# A nanobody against an SMP-30/Gluconolactonase/LRE-like protein

The target is an SMP-30/Gluconolactonase/LRE-like region domain-containing protein from Aspergillaceae.

Target sequence: MRFNDGAVDSRGRLWAGAMNDPKVQSPVDEGVLFRLDPDLKLNRMVEELTIPNGIGWNDTNDTMYLTDSPTGRIFAFDFDESTGGISNRRVHFDIGEPKEPDGFAIDVEGCIWSAVYGGGKVIRISPDGKVIGEILLPTRNITCPAFVGTELFITTAKDDTNDDQFPESISHGGHLYKVDVGVRGQSRYEFRINQ

Starting nanobody, numbered sequentially like the target: EVQLLESGGGLVQPGGSLRLSCAASGRTSSIKGMGWFRQAPGKGREFVATILFSSDSTYYGDSVKGRFTISRDNSKNTAYLQMNSLRAEDTAVYYCAALEINIVIKGRENIYDYWGQGTQVTVSS

Here is the predicted structure of the unmutated complex.
Amino acid sequence: MRFNDGAVDSRGRLWAGAMNDPKVQSPVDEGVLFRLDPDLKLNRMVEELTIPNGIGWNDTNDTMYLTDSPTGRIFAFDFDESTGGISNRRVHFDIGEPKEPDGFAIDVEGCIWSAVYGGGKVIRISPDGKVIGEILLPTRNITCPAFVGTELFITTAKDDTNDDQFPESISHGGHLYKVDVGVRGQSRYEFRINQ
Amino acid sequence: EVQLLESGGGLVQPGGSLRLSCAASGRTSSIKGMGWFRQAPGKGREFVATILFSSDSTYYGDSVKGRFTISRDNSKNTAYLQMNSLRAEDTAVYYCAALEINIVIKGRENIYDYWGQGTQVTVSS
Repeated sequence: MRFNDGAVDSRGRLWAGAMNDPKVQSPVDEGVLFRLDPDLKLNRMVEELTIPNGIGWNDTNDTMYLTDSPTGRIFAFDFDESTGGISNRRVHFDIGEPKEPDGFAIDVEGCIWSAVYGGGKVIRISPDGKVIGEILLPTRNITCPAFVGTELFITTAKDDTNDDQFPESISHGGHLYKVDVGVRGQSRYEFRINQ
Repeated sequence: EVQLLESGGGLVQPGGSLRLSCAASGRTSSIKGMGWFRQAPGKGREFVATILFSSDSTYYGDSVKGRFTISRDNSKNTAYLQMNSLRAEDTAVYYCAALEINIVIKGRENIYDYWGQGTQVTVSS
């Protein structure tokens, strides 16, 4: 079992996606989103994912977002802040092409900034699921944005191929990029352990 | 060091069409995209459209989507705004703007590095 990076909700619960044995070529229905509560109870929250990735909440903490990268989709759930429960799974955004949304960060206007792995970009997605912005990078494998104030830091993975669309992808892959986007990111929460 | 010159404004009847042009001069190799904003009397600037040169991605303001089309010259020094089905509320000064970074955030003017002087469009019977 293998975990992606986690996210912490408003009540200090740690959420992390996991996949089973990486030797399985068709891991359909094997990905799971876990929640670790402050009492160290581990809960299985979403099952039958492929590769769970970006996760976050809106400012009012009544909606949770989750990327399942191979599906090309970011899902939304109703979120109960007091219990950490989720319900009403729905498609928030579908990229509609053979590119994968990856990690994301959320700004104070409720917009998702999602990496597009293989697409050479970060896209800004409104609360009603529409693309309202993008940042284009010279390398194709964009993995995760993160805010520091109004600056968006963007990680990339190495690439082994240049092509007409990305003629310099190899030389620019693996770099960390920074862009001032003029809107602040959400405040972040720390995982809490009850002692 | 980039200058933008708008042209093609004027008086047109409701339902008519106009095509605006924005020619860039100076250090044009640094430009990664171009767009249009407009300002009606007594109102703030409103986002109209942007095109990014590397991807040909286009973005439109909600009030003009489906009626206006942004395009560019293959040389990447000139942007065009085709305005169809014009209405009285389209009356405004139209400003060309240019980007040095491959970024667009719909509705945000502070990401644009260069601005033209504006051209008047008046839609009146």

All structures here, and all verdicts on whether binding strengthens, weakens or holds steady, are computed rather than measured.

## CDR2 and the target's Glu134

The first trial puts asparagine in place of the binder's Leu52 and alanine in place of Ser55, both in CDR2. Predicted affinity falls. Leu52 rests against the target's Glu134 and Leu136, which Ser55 only grazes. The variant cannot be placed reliably on the target, so the cause is unclear, and the starting design remains the incumbent, the best so far.

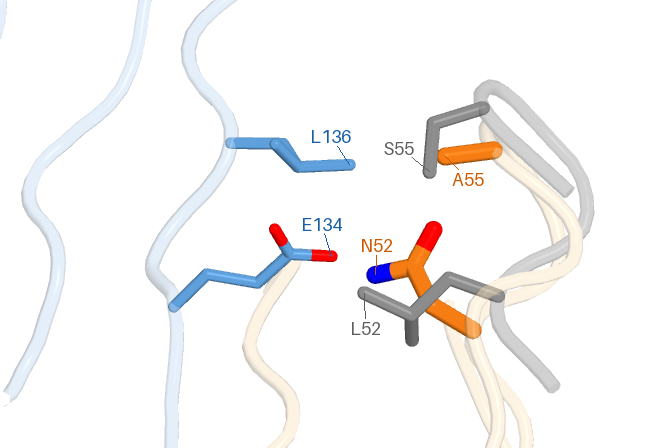
Asparagine in place of Leu52 and alanine in place of Ser55 near the target's Glu134 and Leu136, with old side chains gray, new ones orange and target residues blue. These views use one predicted model apiece and draw its polar contacts as dashes; a bond that most other predictions lack is treated as absent in the text.

Aspartate in place of Ser55, with histidine in place of Ser57, is predicted to impair binding. Ser57 hydrogen-bonds to the target's Glu134, and the variant finds no convincing orientation. Histidine may fit that bond poorly, or aspartate may be repelled by the glutamate.

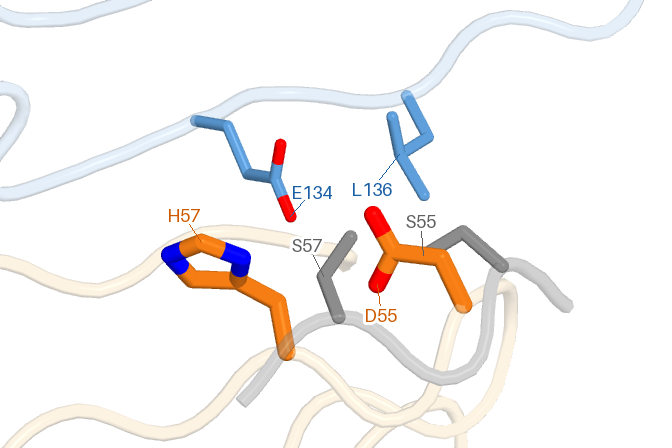
Aspartate in place of Ser55 and histidine in place of Ser57, with the target's Glu134 and Leu136.

## CDR3 and CDR2 along the target's strand

Next come alanine in place of Ser55 and, in CDR3, arginine in place of Ile101 and glutamate in place of Lys106. Predicted affinity rises sharply, and all three enter the incumbent. Ala55 only brushes the target's Leu136. Arg101 just reaches the target's Val179 and Asp180, whereas isoleucine had no lasting contact. Glu106 keeps lysine's packing and backbone hydrogen bond with the target's Ile132. Better charge matching is plausible, but these small contact changes do not explain so large a gain.

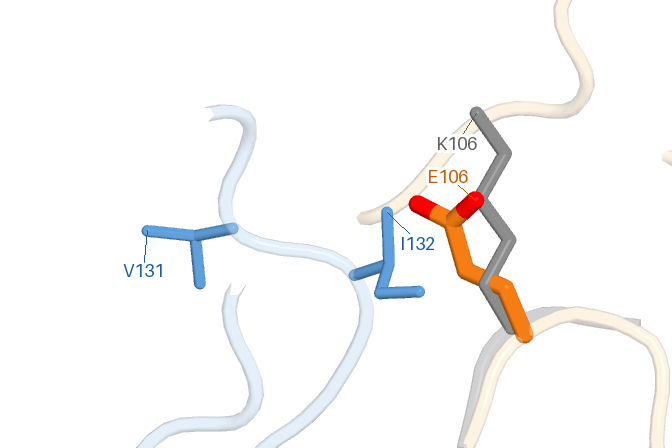
Glutamate in place of Lys106, with the target's Val131 and Ile132.

With valine in place of Ser54, serine in place of Arg101 and glycine in place of Asn102, predicted affinity decreases steeply. In the incumbent, Asn102 lies against the target's Leu136 and pairs with its backbone, while Ser54 skims the same leucine. The variant's position is uncertain. Glycine may loosen the pairing, and serine gives up the positive charge near the target's Asp180.

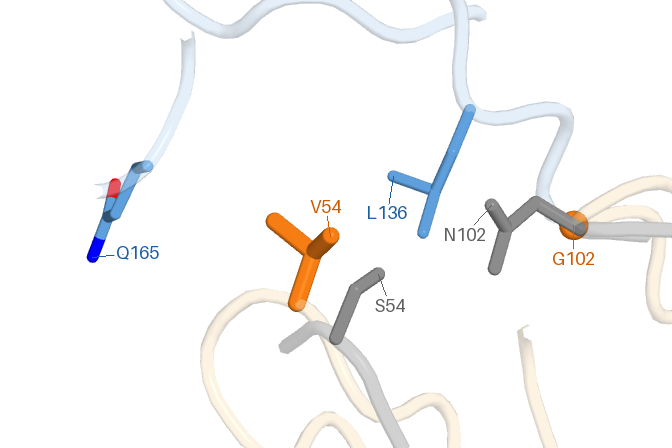
Glycine in place of Asn102 and valine in place of Ser54, with the target's Leu136 and Gln165.

Phenylalanine in place of Leu52, leucine in place of Val104 and serine in place of Arg108 are together expected to reduce affinity greatly. Val104 pairs with the backbone of the target's Glu134, and Arg108 forms a salt bridge with the target's Glu109. No dependable complex emerges. Serine cannot supply that bridge, and phenylalanine may crowd the spot where Leu52 sat.

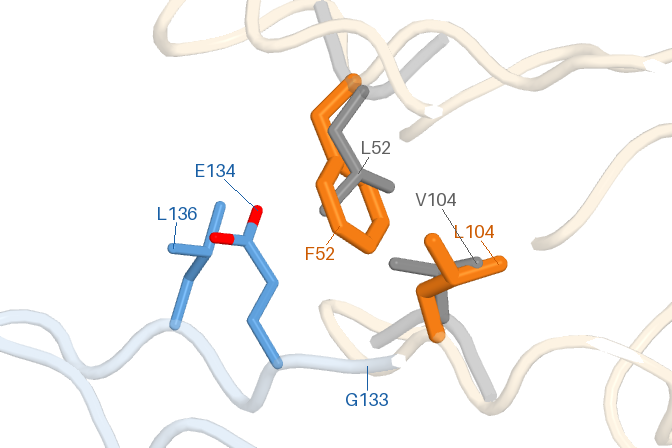
Phenylalanine in place of Leu52 and leucine in place of Val104, with the target's Gly133, Glu134 and Leu136.

## Around the target's Trp113 and Arg124

Predicted affinity falls with glycine in place of Ser57 and valine in place of Ile105. Glycine has no hydroxyl and loses the hydrogen bond to the target's Glu134. Valine, a carbon shorter than isoleucine, still meets the target's Trp113 and Arg124 but no longer reaches Val181. Either loss could matter.

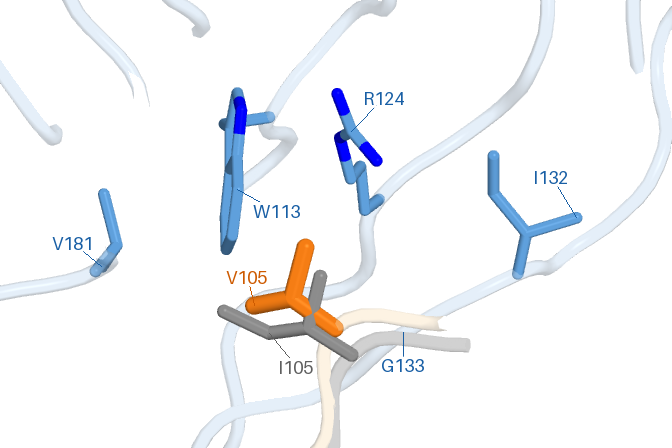
Valine in place of Ile105, with the target's Trp113, Arg124, Ile132, Gly133 and Val181.

Glycine in place of Leu52 and lysine in place of Arg108 are predicted to improve binding, and both are carried forward. Gly52 gives up leucine's contacts. Lys108 keeps the salt bridge to the target's Glu109 and stays near the like-charged Arg124, but leaves Val183.

Elsewhere, the binder's Arg101 gains a salt bridge to Asp180, Asn102 gains a hydrogen bond to the Leu136 backbone, and Ile103 settles on Trp113, while Ile105 leaves Arg124 and Val181. The benefit may come from this reseating of CDR3, though neither replacement can be credited alone.

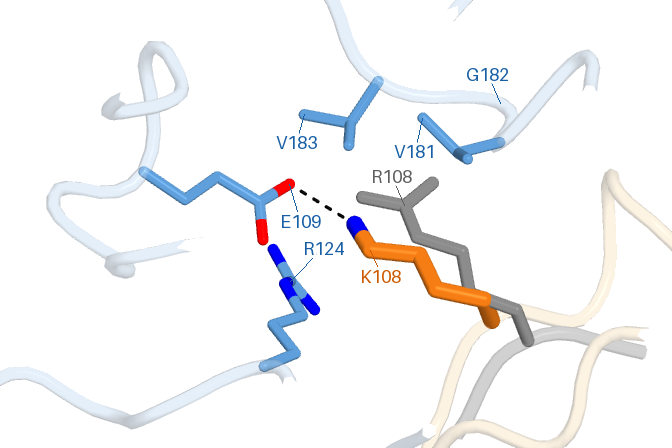
Lysine in place of Arg108, with the target's Glu109, Arg124, Val181, Gly182 and Val183.

The next trial combines leucine in place of Ser54, asparagine in place of Tyr59 and glutamate in place of Ile105. Predicted affinity decreases markedly. In the incumbent, Ser54 touches the target's Leu136, Tyr59 covers Val131 through Gly133 and hydrogen-bonds to Glu134, and Ile105 sits on Trp113 and Gly133. The variant has no well-defined placement. Asparagine lacks tyrosine's broad ring, and glutamate probably suits the largely nonpolar patch poorly.

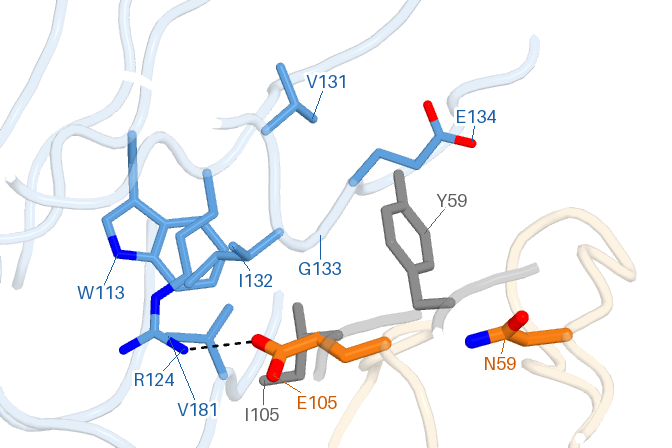
Glutamate in place of Ile105 and asparagine in place of Tyr59, with the target's Trp113, Arg124, Val131 through Glu134 and Val181.

## The backbone pairing at Glu134

Tryptophan in place of Phe53, with leucine in place of Val104, is expected to enhance affinity, and this pair joins the incumbent. Neither aromatic residue at the binder's position 53 touches the target consistently, and Leu104 makes the same backbone hydrogen bond to the target's Glu134 as valine. The contacts leave the gain unexplained. Leu104 also appeared in an earlier losing combination, which suggests that its companions were the problem there.

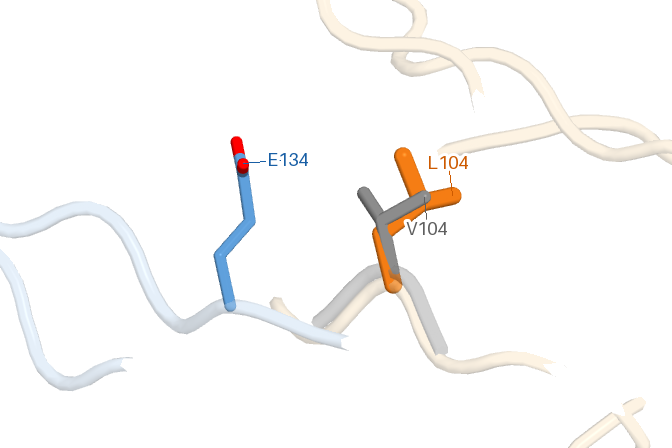
Leucine in place of Val104, with the target's Glu134.

With isoleucine in place of Leu104 and arginine in place of Asn110, predicted affinity falls. The backbone bond to the target's Glu134 survives. However, Asn110 hydrogen-bonded to the backbone of the target's Gly182, and arginine merely leans on that residue. The binder's Tyr59 also stops packing on Glu134. New contacts from its Ile105 to Arg124 and its Ile111 to Val181 apparently do not compensate.

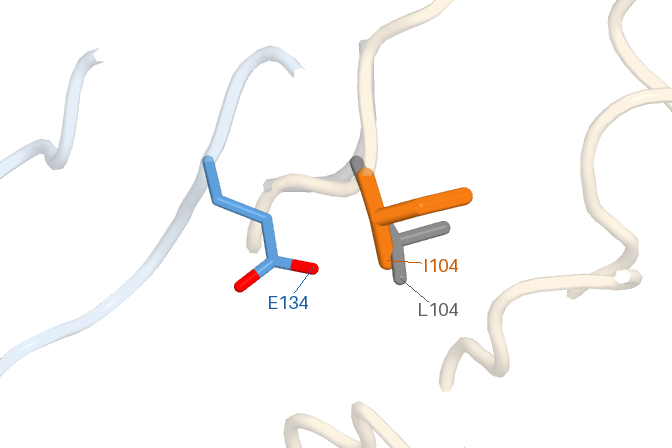
Isoleucine in place of Leu104, with the target's Glu134.

## The nonpolar patch and the charges beside it

Leucine in place of Ser57 and asparagine in place of Ile105 are predicted to impair binding severely. The modelling settles on no trustworthy arrangement. Leucine cannot offer serine's hydrogen bond to the target's Glu134, and asparagine brings a polar amide to Trp113, where isoleucine offered hydrocarbon. Both are plausible mismatches.

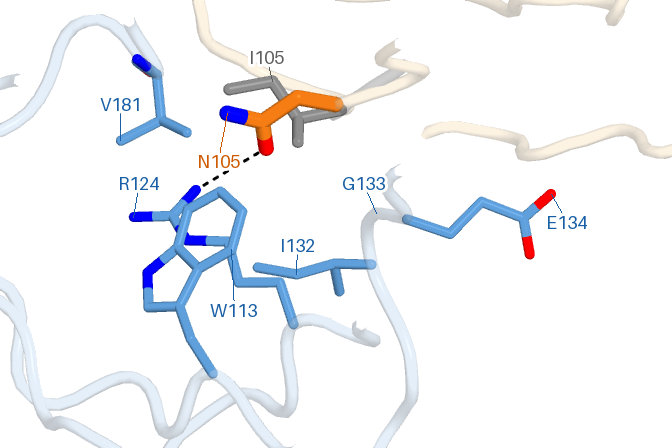
Asparagine in place of Ile105, with the target's Trp113, Arg124, Ile132 through Glu134 and Val181.

Tyrosine in place of Ile103, with proline in place of Glu106, brings a large decrease in predicted affinity. Ile103 nestles among the target's Trp113, Ile135 and Val181, and Glu106 pairs with the Ile132 backbone. How the variant would sit is unresolved. Tyrosine may be too bulky, while proline, rigid and lacking an amide hydrogen, could disrupt the pairing.

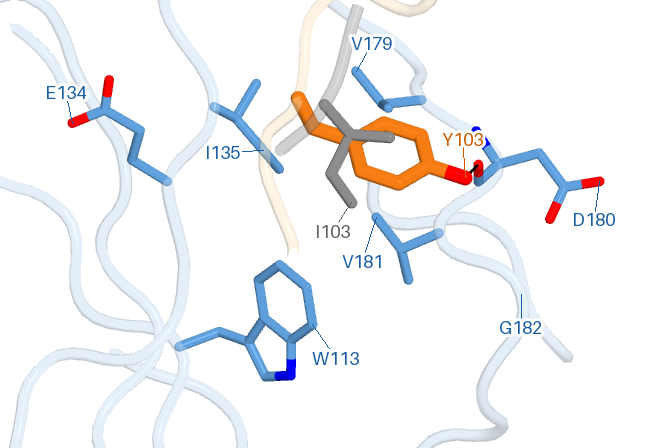
Tyrosine in place of Ile103, with the target's Trp113, Glu134, Ile135 and Val179 through Gly182.

Predicted affinity falls a long way with arginine in place of Ile103, valine in place of Leu104 and glutamate in place of Lys108. Again no credible complex appears. Valine supported the backbone pairing in earlier incumbents, so suspicion rests on the others. Arginine would put a charge among the target's nonpolar side chains, and glutamate would face the target's Glu109 with a like charge.

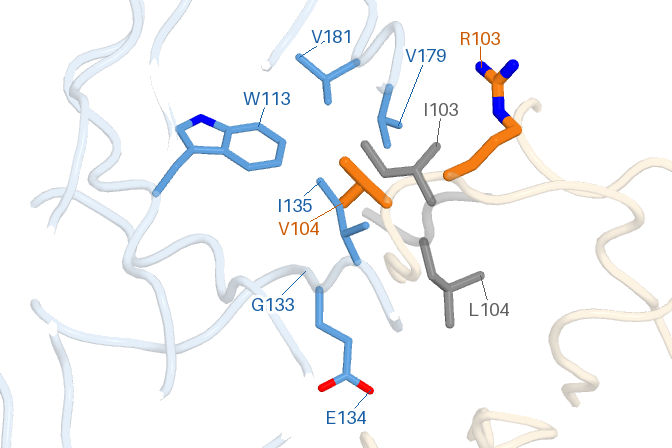
Arginine in place of Ile103 and valine in place of Leu104, with the target's Trp113, Gly133 through Ile135, Val179 and Val181.

## Polar contacts across the interface

Tyrosine in place of Leu104, glutamine in place of Glu106 and asparagine in place of Lys108 are expected to reduce affinity substantially. Positions 104 and 106 keep their backbone bonds, and tyrosine adds packing on the target's Leu136. Asn108, however, trades the Glu109 salt bridge for a hydrogen bond to the target's Val181 backbone. The binder's Arg101 loses its bridge to Asp180, Ile103 leaves Trp113, and Asn102 returns to its original pairing with Leu136. The lost charge pairs may outweigh the added packing.

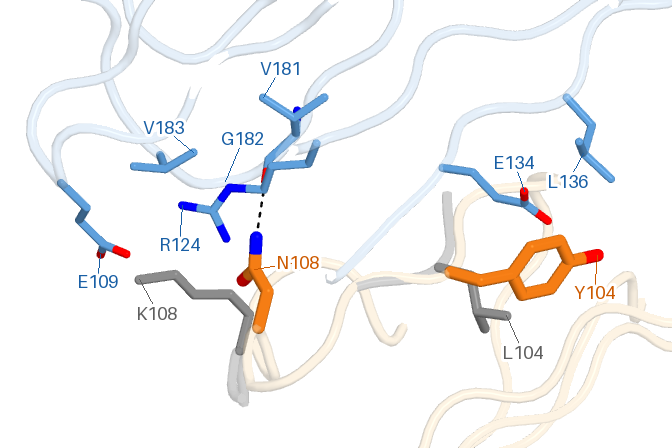
Tyrosine in place of Leu104 and asparagine in place of Lys108, with the target's Glu109, Arg124, Glu134, Leu136 and Val181 through Val183.

With arginine in place of Ser57 and glutamine in place of Asn110, predicted affinity decreases sharply. Arg57 packs against the target's Glu134 and forms a salt bridge where serine had a hydrogen bond. Gln110 loses asparagine's bond to the target's Gly182 and scarcely contacts it. A new salt bridge is thus no guarantee, perhaps because immobilizing a long side chain is costly, or because the Gly182 bond matters more.

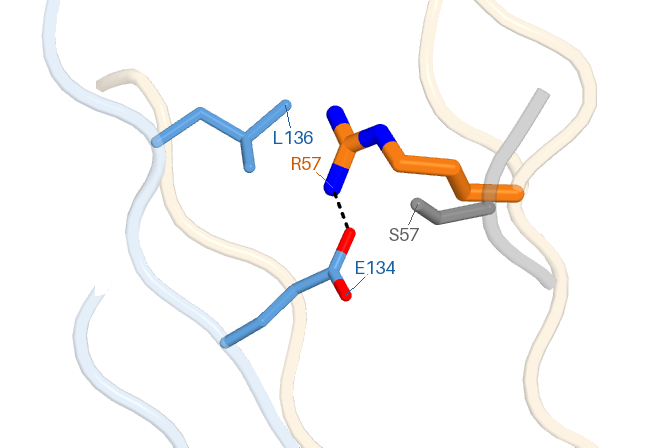
Arginine in place of Ser57, with the target's Glu134 and Leu136.

Lysine in place of Tyr59, phenylalanine in place of Leu104 and valine in place of Ile105 are predicted to impair binding greatly. Lysine only grazes the target's Val131, giving up tyrosine's broad packing and its hydrogen bond to Glu134. Phe104 keeps the backbone bond, and Val105 stays on the target's Trp113 but exchanges Gly133 for Arg124. As in the Tyr104 variant, the binder's Arg101 loses its bridge to Asp180 and Ile103 leaves Trp113. The missing tyrosine and this shift in CDR3 could both contribute.

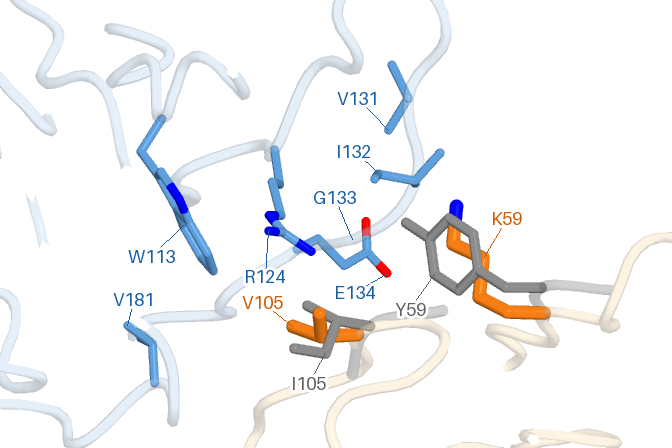
Valine in place of Ile105 and lysine in place of Tyr59, with the target's Trp113, Arg124, Val131 through Glu134 and Val181.

## What the target wants from a binder

The best design is the remaining incumbent, carrying Gly52, Trp53, Ala55, Arg101, Leu104, Glu106 and Lys108. Its interface is modelled with confidence, and its predicted affinity is far above that of the starting design.

Final sequence: EVQLLESGGGLVQPGGSLRLSCAASGRTSSIKGMGWFRQAPGKGREFVATIGWSADSTYYGDSVKGRFTISRDNSKNTAYLQMNSLRAEDTAVYYCAALERNILIEGKENIYDYWGQGTQVTVSS

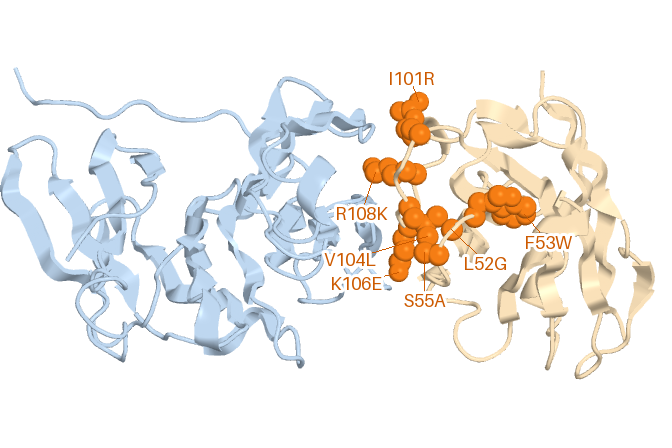
The whole final complex, with the target pale blue, the binder pale orange and the side chains that differ from the start as orange spheres.

Because every trial combines replacements, single-position preferences are inferences. The predictions favor a CDR3 that runs along the target's strand, with the backbones of Leu104 and Glu106 bonded to the target's Glu134 and Ile132. Between and beside them, they favor isoleucine at 103 and 105 to cover the nonpolar patch around the target's Trp113.

Around this core, they favor positive side chains at 101 and 108, facing the target's Asp180 and Glu109, and asparagines at 102 and 110, bonded to the backbones of Leu136 and Gly182. In CDR2, they favor glycine at 52, a small hydroxyl at 57 for Glu134, and tyrosine at 59 to lie across the strand. The binder's framework Asp62 adds a salt bridge to the target's Lys130, though no trial tests it.

The predictions discourage polar or charged side chains at 103 and 105, aromatic rings at 103 and 104, proline at 106, loss of the positive charge at 108, and longer side chains at 57 and 110.